A nanobody against the copper resistance protein NlpE from Mesonia

The surface of NlpE that this nanobody covered was made mostly of loops, beside a stretch of strands. It mixed acidic side chains with leucine, isoleucine, proline and tyrosine, and the binder met it largely through CDR3, with help from the other two CDRs and the framework.

The target sequence was: MKIKILGSILVLFNLLSCNPTSIDYVGVYEGKLPCDGCDEVETKLTLKEDEAYMLYEIYKSSNGNEIKRITGNFEWTDTQDVLVIQQVEALPIYFKIEENRVIQLDPQGKSYSNEQDYILTKIEE

The starting binder was: QLQLVESGGGLVQAGGSMRLSCAASRNIPLVWVGWHRQAPGKQRELVAKIFYGETTYADSVKGRFTISRDNTKNTVYLQMNSLKVEDTAVYYCAAATEGNRLLYWGQGTQVTVSS

Here is the predicted structure of the unmutated complex.
């Protein structure tokens, strides 16, 4: 009975979530993002076909740098071309996928007013 | 840099009540505020949070604990009622701004519930 709930039905979370973008999003993206309480965050985001990610961040400040590396699986959201990285002890991180770049969104998945400051550019290799 | 300072902890008997406070050092919009706790030998766990106005509680404290905030004092509160020995832990205040996804953490305050 366990999967019966699906009775196929559960298959419906389905493929609508199966890579909802036609954009070739797989790759490495880099940029410098704004930071409250530090100077900036040098950010490297790696996205893979199986929804795996690696997020490498260097928080720059006058007191020294802090490095954070996070890996896991992202989820596609109900919003076209937007994915989310969920974390237990940190705010969710949203990215909008575009051709050759991604844009970080706010913790509710909405664009920042200074959207240009939140762009990570896809790099070769 | 934002600093968070907890107060109000201490010793209380089981069945009692206690109120924790967390003062933020700056008047800055906090989109996430909450309390975590860590018992000896255990991982830190979320107790309660307010995220963009929505309140969430751990199952173990629902109905006994209440999180609230006073924006005029930049202070977050945790009212703990019907305390149990299992609530013994160091309680940490945490908060985030919209422009910094990492949580700022307080130093913690000890809560000890004796039977």
């Amino acid at each position: 009975m366990k999967i019966k709930i699906l009775g196929s039905i559960l298959v419906l979370f389905n493929l609508l979530s199966c890579n909802p973008t036609s954009i070739d999003y797989v790759g490495v993206y880099e940029g410098k993002l704004p930071c409250d309480g530090c100077d900036e965050v040098e950010t490297k985001l790696t996205l893979k076909e199986d929804e795996a990610y690696m997020l490498y961040e260097i928080y720059k400040s006058s007191n020294g740098n802090e490095i954070k590396r996070i890996t896991g699986n992202f989820e596609w959201t109900d919003t076209q071309d937007v994915l989310v990285i969920q974390q237990v002890e940190a705010l969710p991180i949203y990215f909008k996928i575009e051709e050759n770049r991604v844009i970080q969104l706010d913790p509710q998945g909405k664009s920042y007013s200074n959207e240009q400051d939140y762009i990570l550019t896809k790099i070769e290799e | 840099q934002l600093q968070l300072v907890e107060s109000g902890g201490g010793l209380v008997q089981a069945g009692g009540s206690m109120r924790l406070s967390c003062a933020a050092s700056r008047n800055i919009p906090l989109v996430w505020v909450g309390w975590h706790r860590q018992a000896p030998g255990k991982q830190r766990e979320l107790v309660a949070k307010i995220f963009y106005g929505e309140t969430t509680y751990a199952d173990s404290v629902k109905g006994r604990f209440t999180i609230s905030r006073d924006n005029t004092k930049n202070t977050v509160y945790l009212q703990m009622n019907s305390l149990k020995v299992e609530d013994t832990a160091v309680y940490y205040c945490a908060a985030a701004t919209e422009g910094n996804r990492l949580l700022y953490w307080g130093q913690g305050t000890q809560v000890t519930v004796s039977s």

Every structure and binding outcome here came from computation rather than experiment. Residues are numbered sequentially along each chain, not by an antibody scheme. In each round, one or more swaps were made in the best binder so far, which we will call the baseline.

1. The predicted consequence of N100K was weakened binding. Asn100, in CDR3, had only brushed the target's Asp36, Tyr59 and Leu91. With lysine there, the binder could not be placed reliably. A longer, charged side chain may have fitted poorly, but there were no new contacts to check that against.

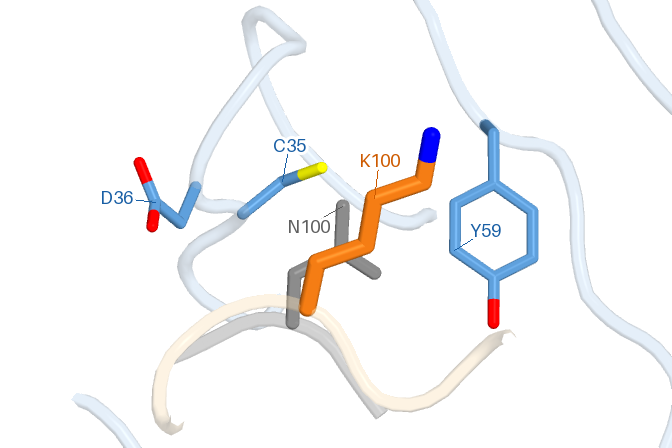
N100K beside target Cys35, Asp36 and Tyr59, with the old side chain gray, the new one orange and the target's residues blue. In every panel, a dashed line is a polar contact in that particular model; the text counts only contacts that most of the models share.

2. Where E98R+L102D was made, the binder's predicted affinity slipped. In CDR3, Glu98 had rested against the target's Pro107 and Tyr112, close to the like charge of Asp106, while Leu102 lay on the target's Tyr59 and Lys68. Reversing the charge at 98 might sound attractive, but the pair gave no dependable complex, and neither swap could be blamed alone.

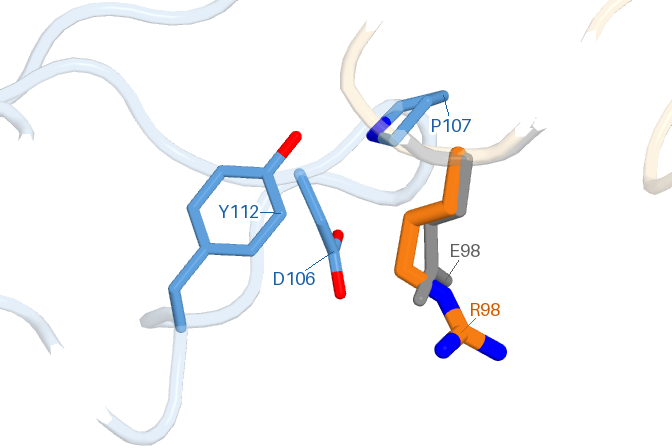
E98R, laid onto the earlier design's pose, with target Asp106, Pro107 and Tyr112.

3. The binder bearing G99R was predicted to engage the target more tightly than the baseline did. Gly99, in CDR3, had offered only a backbone hydrogen bond to the target's Asp36. Arginine kept a backbone bond there and added packing against Cys35 and Asp36, which probably explained the gain. The binder's Arg101 lost its hydrogen bond to target Gln104. G99R was carried forward.

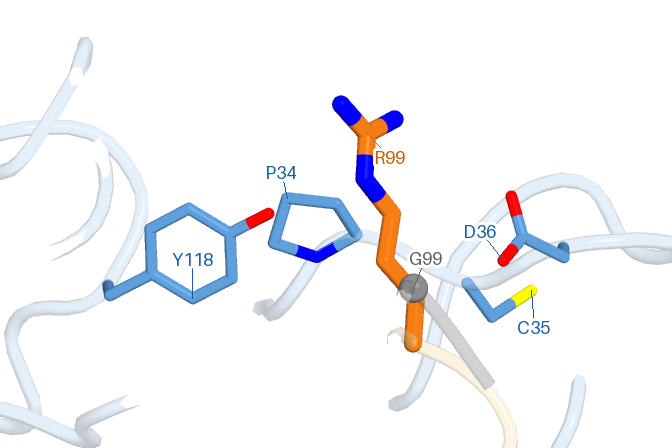
G99R with target Pro34, Cys35, Asp36 and Tyr118.

4. With R99L applied, modelled binding to the target was reduced. Leucine still lay against the target's Cys35 and Asp36, and reached Tyr118, but the backbone hydrogen bond to Asp36 was gone. That loss may have mattered in this setting, although contacts also changed at the binder's Glu98 and Arg101. Arg99 stayed.

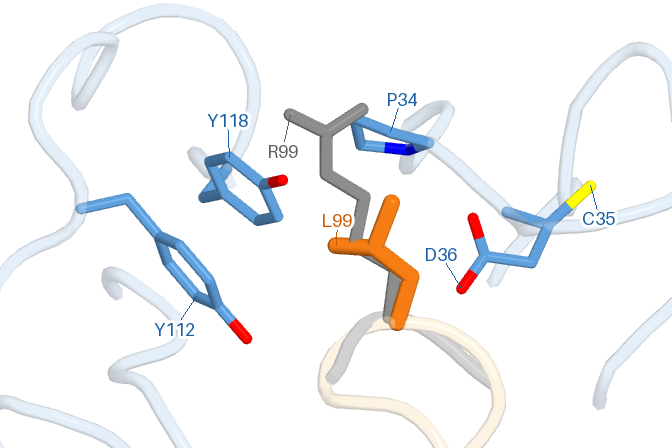
R99L with target Pro34, Cys35, Asp36 and Tyr118.

5. R101H, applied to this binder, yielded a far tighter predicted binder. Arg101, in CDR3, had formed a salt bridge with the target's Glu57 and a hydrogen bond to Tyr59. Histidine hydrogen-bonded to Glu57, Tyr59 and Gln87, while keeping the backbone bond to Leu91 and the packing on Leu91 and Ile93. A compact ring that can both donate and accept hydrogen bonds apparently suited this partly polar site. The binder's Tyr104 also gained a bond to the backbone of target Asp36, and His101 joined the baseline.

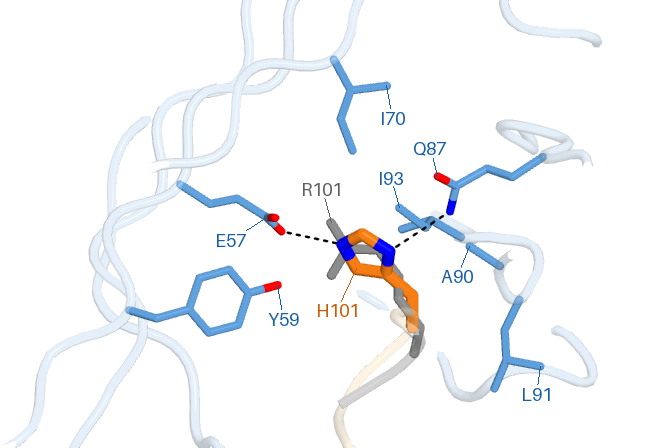
R101H with target Glu57, Tyr59, Gln87, Leu91 and Ile93.

6. The computed consequence of R26Y+V31A was greatly weakened binding. In CDR1, Arg26 had grazed the target's Gly37, and Val31 its Leu91. Neither replacement held a consistent contact. Such faint interactions did not explain so large a loss, though a change in the shape of CDR1 might have contributed.

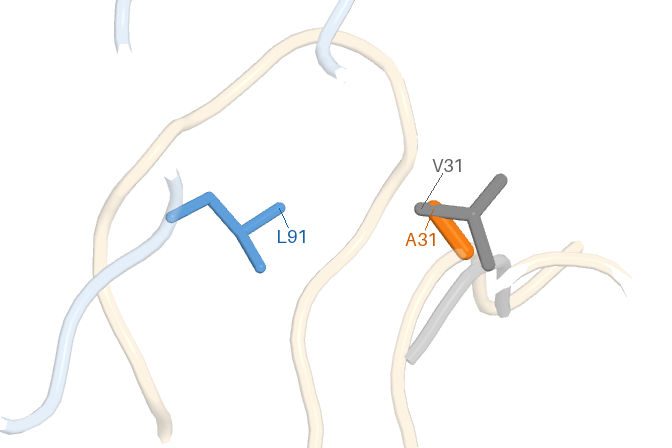
V31A with target Leu91.

7. Where H101Y+L102I was made, predicted affinity fell sharply. Ile102 lay on the target's Tyr59 and Lys68, as leucine had. Tyr101 kept hydrogen bonds to the target's Glu57 and Leu91 but lost those to Tyr59 and Gln87. That pointed toward a poor fit for the larger ring, although the swaps were not tested separately.

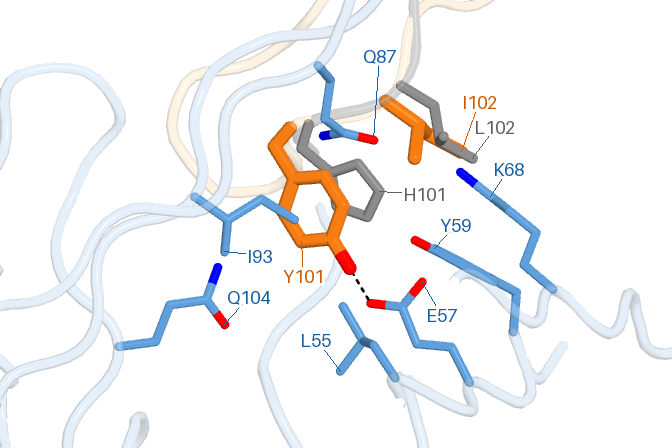
H101Y+L102I with target Glu57, Tyr59, Lys68, Gln87 and Ile93.

8. The binder bearing H101L was expected to engage the target far less tightly than the baseline did. Leucine preserved the backbone bond to the target's Leu91 and nestled against Leu91, Ile93 and Pro107. Its side chain could not hydrogen-bond to Glu57, Tyr59 or Gln87, however, and hydrophobic contact seemed a poor substitute. The binder's Tyr104 also lost its bond to target Asp36.

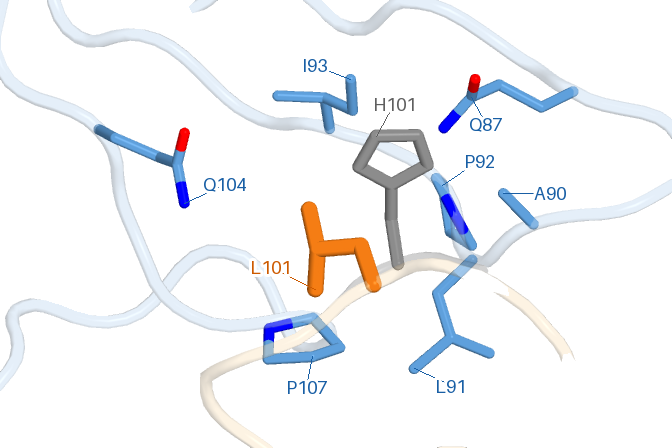
H101L with target Gln87, Leu91, Ile93 and Pro107.

9. With Y52P+E98D applied, computed binding was greatly reduced. Tyr52, in CDR2, had leaned on the target's Pro107 and Gln108, and Glu98 had made a backbone hydrogen bond to target Tyr112. No trustworthy arrangement emerged for the variant. Proline removed an aromatic ring and aspartate shortened a side chain, and either could have contributed.

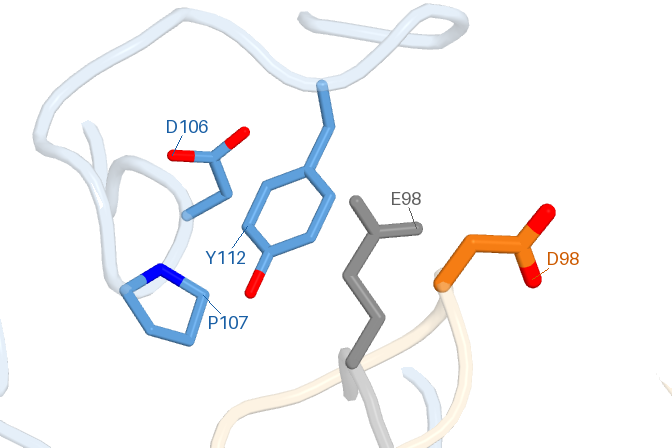
E98D with target Asp106, Pro107 and Tyr112.

10. R99L, now applied alongside His101, yielded a binder predicted to be about equivalent to the baseline. Arginine had covered the target's Pro34 and Asp36, and leucine covered Cys35 and Asp36. That aspartate lost a hydrogen bond from the binder's Thr97, but gained one from Tyr104 and a salt bridge from Arg26, perhaps in compensation. Recall that this swap had been costly in round 4, so its effect depended on context. Arg99 was retained.

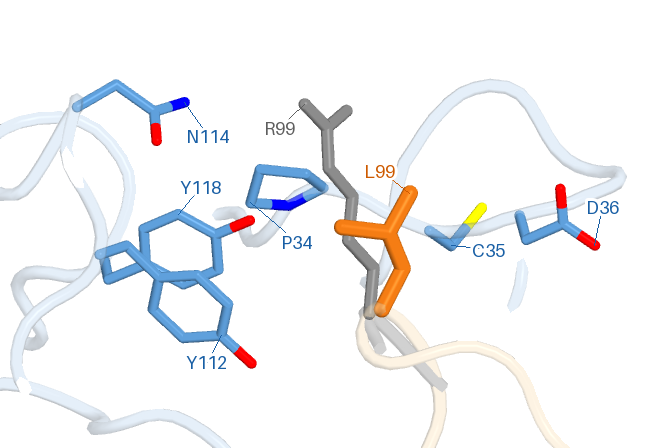
R99L with target Pro34, Cys35, Asp36, Tyr112 and Asn114.

11. The predicted consequence of H101P was much weaker binding. Proline kept the backbone bond to the target's Leu91 and the packing on Leu91 and Ile93, but gave up the hydrogen bonds to Glu57, Tyr59 and Gln87. As with leucine, those missing polar contacts were the likely cause. A salt bridge from framework Arg44 to target Glu89 disappeared too.

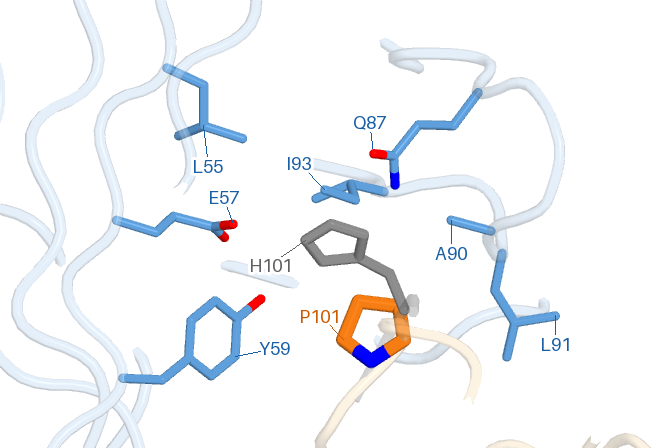
H101P with target Glu57, Tyr59, Gln87, Leu91 and Ile93.

12. Where L102W was made, modelled affinity dropped steeply. Leu102 had fitted against the target's Tyr59 and Lys68, whereas the tryptophan variant found no convincing position on the target. The bulky indole may simply have needed more room than this spot offered.

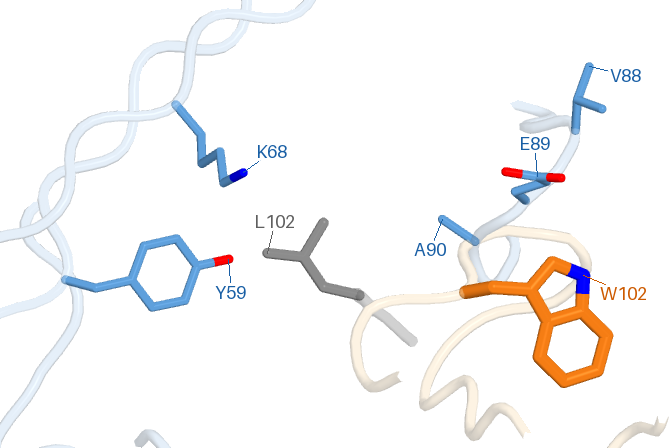
L102W, laid onto the earlier design's pose, with target Tyr59, Lys68 and Glu89.

13. The binder bearing L102N+L103Y was predicted to hold the target more tightly than the baseline did. Asn102 exchanged packing on the target's Tyr59 for a hydrogen bond and stayed against Lys68. Next door in CDR3, Tyr103 extended leucine's contact with target Glu89 to Ala90 and Leu91, and the binder's Phe51 also reached Leu91. The small amide, the broad ring or both may have helped, and the two swaps were carried forward together.

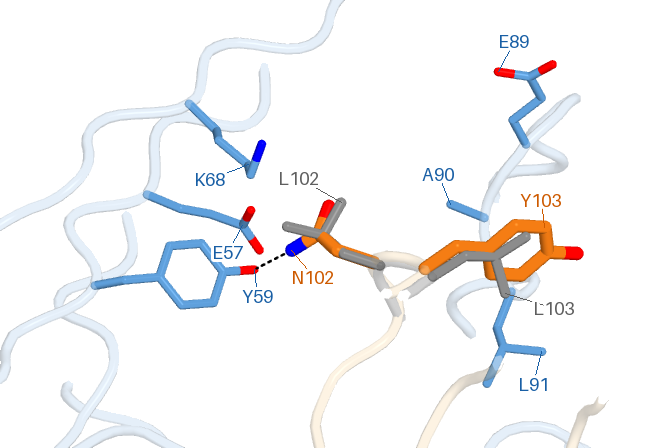
L102N+L103Y with target Tyr59, Lys68, Glu89, Ala90 and Leu91.

14. With E98K+R99I applied, predicted binding was essentially maintained. Lys98 removed the like-charge pairing with the target's Asp106 and kept the backbone bond to Tyr112, though it no longer packed there. Ile99 still covered the target's Pro34, Cys35 and Asp36, without arginine's backbone bond or the salt bridge it had by now formed to Asp36. The effects may have cancelled, or each may have been small. The baseline stood.

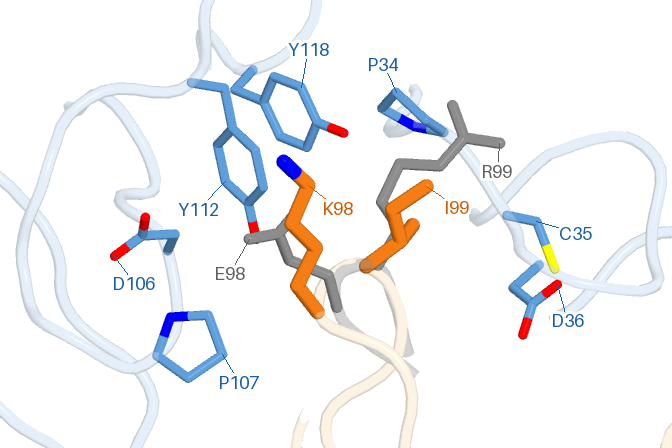
E98K+R99I with target Pro34, Cys35, Asp36, Asp106, Pro107 and Tyr112.

15. E98P+N102P yielded a looser binder in the prediction. Pro98 retained contact with the target's Pro107 and the backbone bond to Tyr112, while Pro102 stayed on target Lys68 but lost the hydrogen bond to Tyr59. Between them, His101 lost its bonds to target Tyr59 and Gln87, suggesting that a stiffened CDR3 presented the histidine less well.

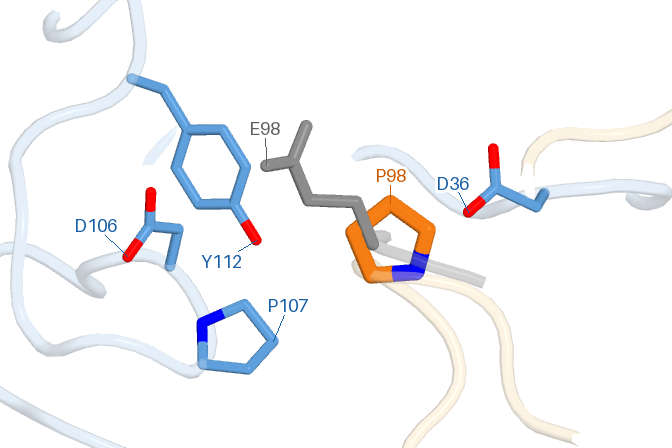
E98P with target Asp36, Asp106, Pro107 and Tyr112.

16. The computed consequence of Y52F was a large loss of binding. Only a hydroxyl was removed, and the ring still rested on the target's Gln108, so the local contacts did not explain it. The effect may have been indirect: the binder's Thr97 lost its hydrogen bond to target Asp36, and His101 lost its bond to target Tyr59 and its packing on Leu91.

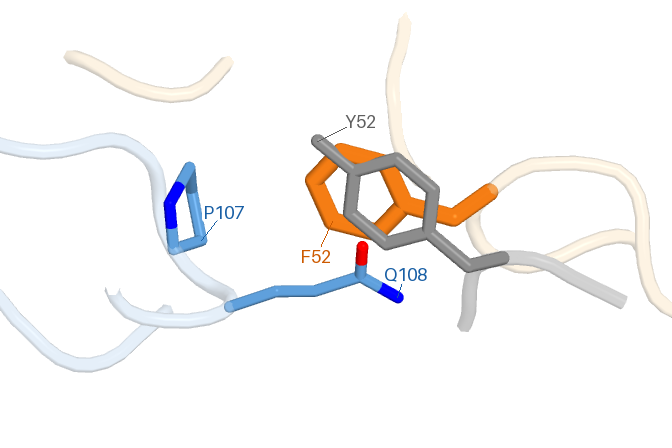
Y52F with target Pro107 and Gln108.

17. Where R99L+Y103F was made, predicted affinity was roughly preserved. Phe103 covered the target's Glu89, Ala90 and Leu91 just as tyrosine had, suggesting that the ring mattered more here than the hydroxyl. Leu99 gave up arginine's polar bonds and its contact with target Pro34, but stayed against Cys35 and Asp36. Neither swap was kept.

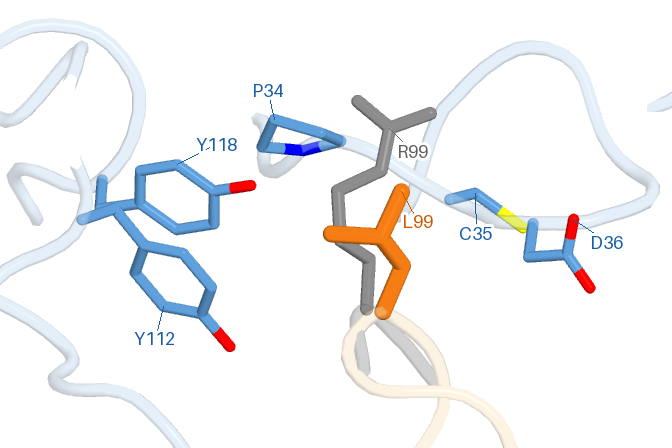
R99L with target Pro34, Cys35, Asp36, Tyr112 and Tyr118.

18. The binder bearing V31M engaged the target far less tightly than the baseline did, as modelled. Val31 had only skimmed the target's Leu91. Methionine made no lasting contact, and the binder shifted on the target. Together with round 6, this hinted that valine helped shape CDR1, a job its direct contacts would not reveal.

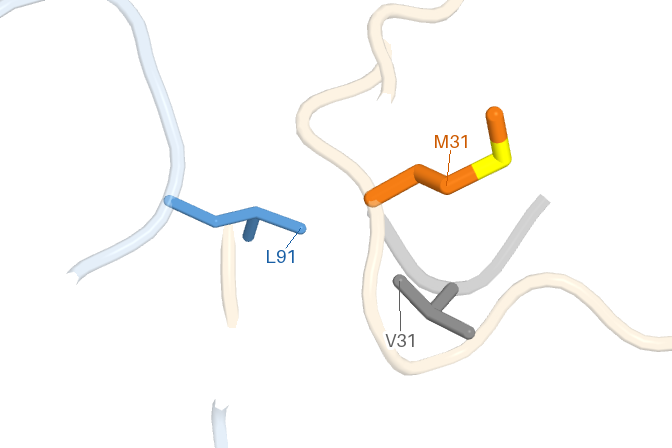
V31M with target Leu91.

19. With R99K applied, binding was predicted to stay about the same. Lysine kept the packing on the target's Cys35 and Asp36 and the backbone bond to Asp36. It lacked the salt bridge and the contact with Pro34, so these appeared dispensable. Arg99 remained.

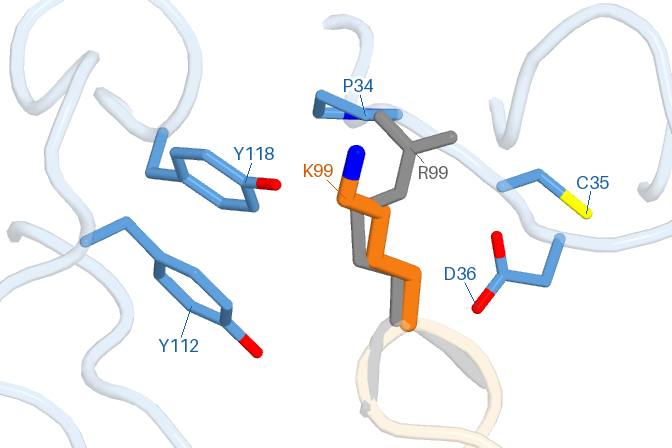
R99K with target Pro34, Cys35, Asp36, Tyr112 and Tyr118.

The best design overall was the one from round 13, carrying G99R+R101H+L102N+L103Y. It was predicted to bind far better than the start, and its interface was modelled with confidence.

Its sequence was: QLQLVESGGGLVQAGGSMRLSCAASRNIPLVWVGWHRQAPGKQRELVAKIFYGETTYADSVKGRFTISRDNTKNTVYLQMNSLKVEDTAVYYCAAATERNHNYYWGQGTQVTVSS

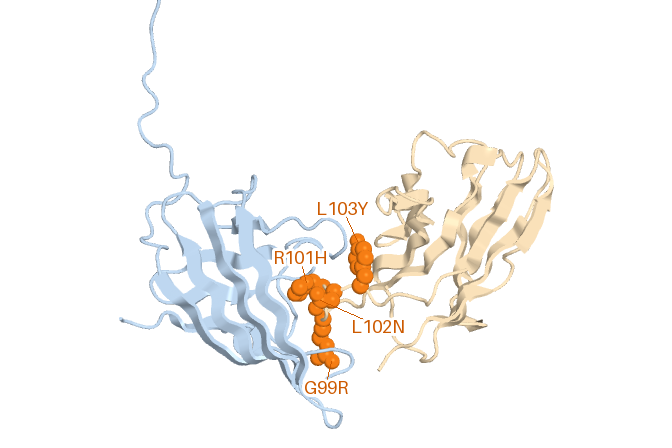
The whole final complex, with the target pale blue, the binder pale orange and the side chains that differ from the start as orange spheres.

So what did this target want from a binder? Above all, the predictions favored histidine at binder position 101, hydrogen-bonding to the target's Glu57, Tyr59 and Gln87 while lying against Leu91 and Ile93. At 99, they favored a side chain that could pack on the target's Cys35 and Asp36, with positive charge optional once His101 was present. They also preferred a small polar residue at 102, facing target Tyr59, paired with an aromatic ring at 103 across target Glu89, Ala90 and Leu91. Around this core, the binder's Trp32 and Phe51 met Leu91, Thr97 and Tyr104 met Asp36, and Arg44 and Trp105 met Glu89.

The predictions also favored leaving the binder's Val31, Tyr52 and Asn100 alone, however modest their contacts looked. They went against arginine or nonpolar side chains at 101, tryptophan at 102, and prolines placed together at 98 and 102.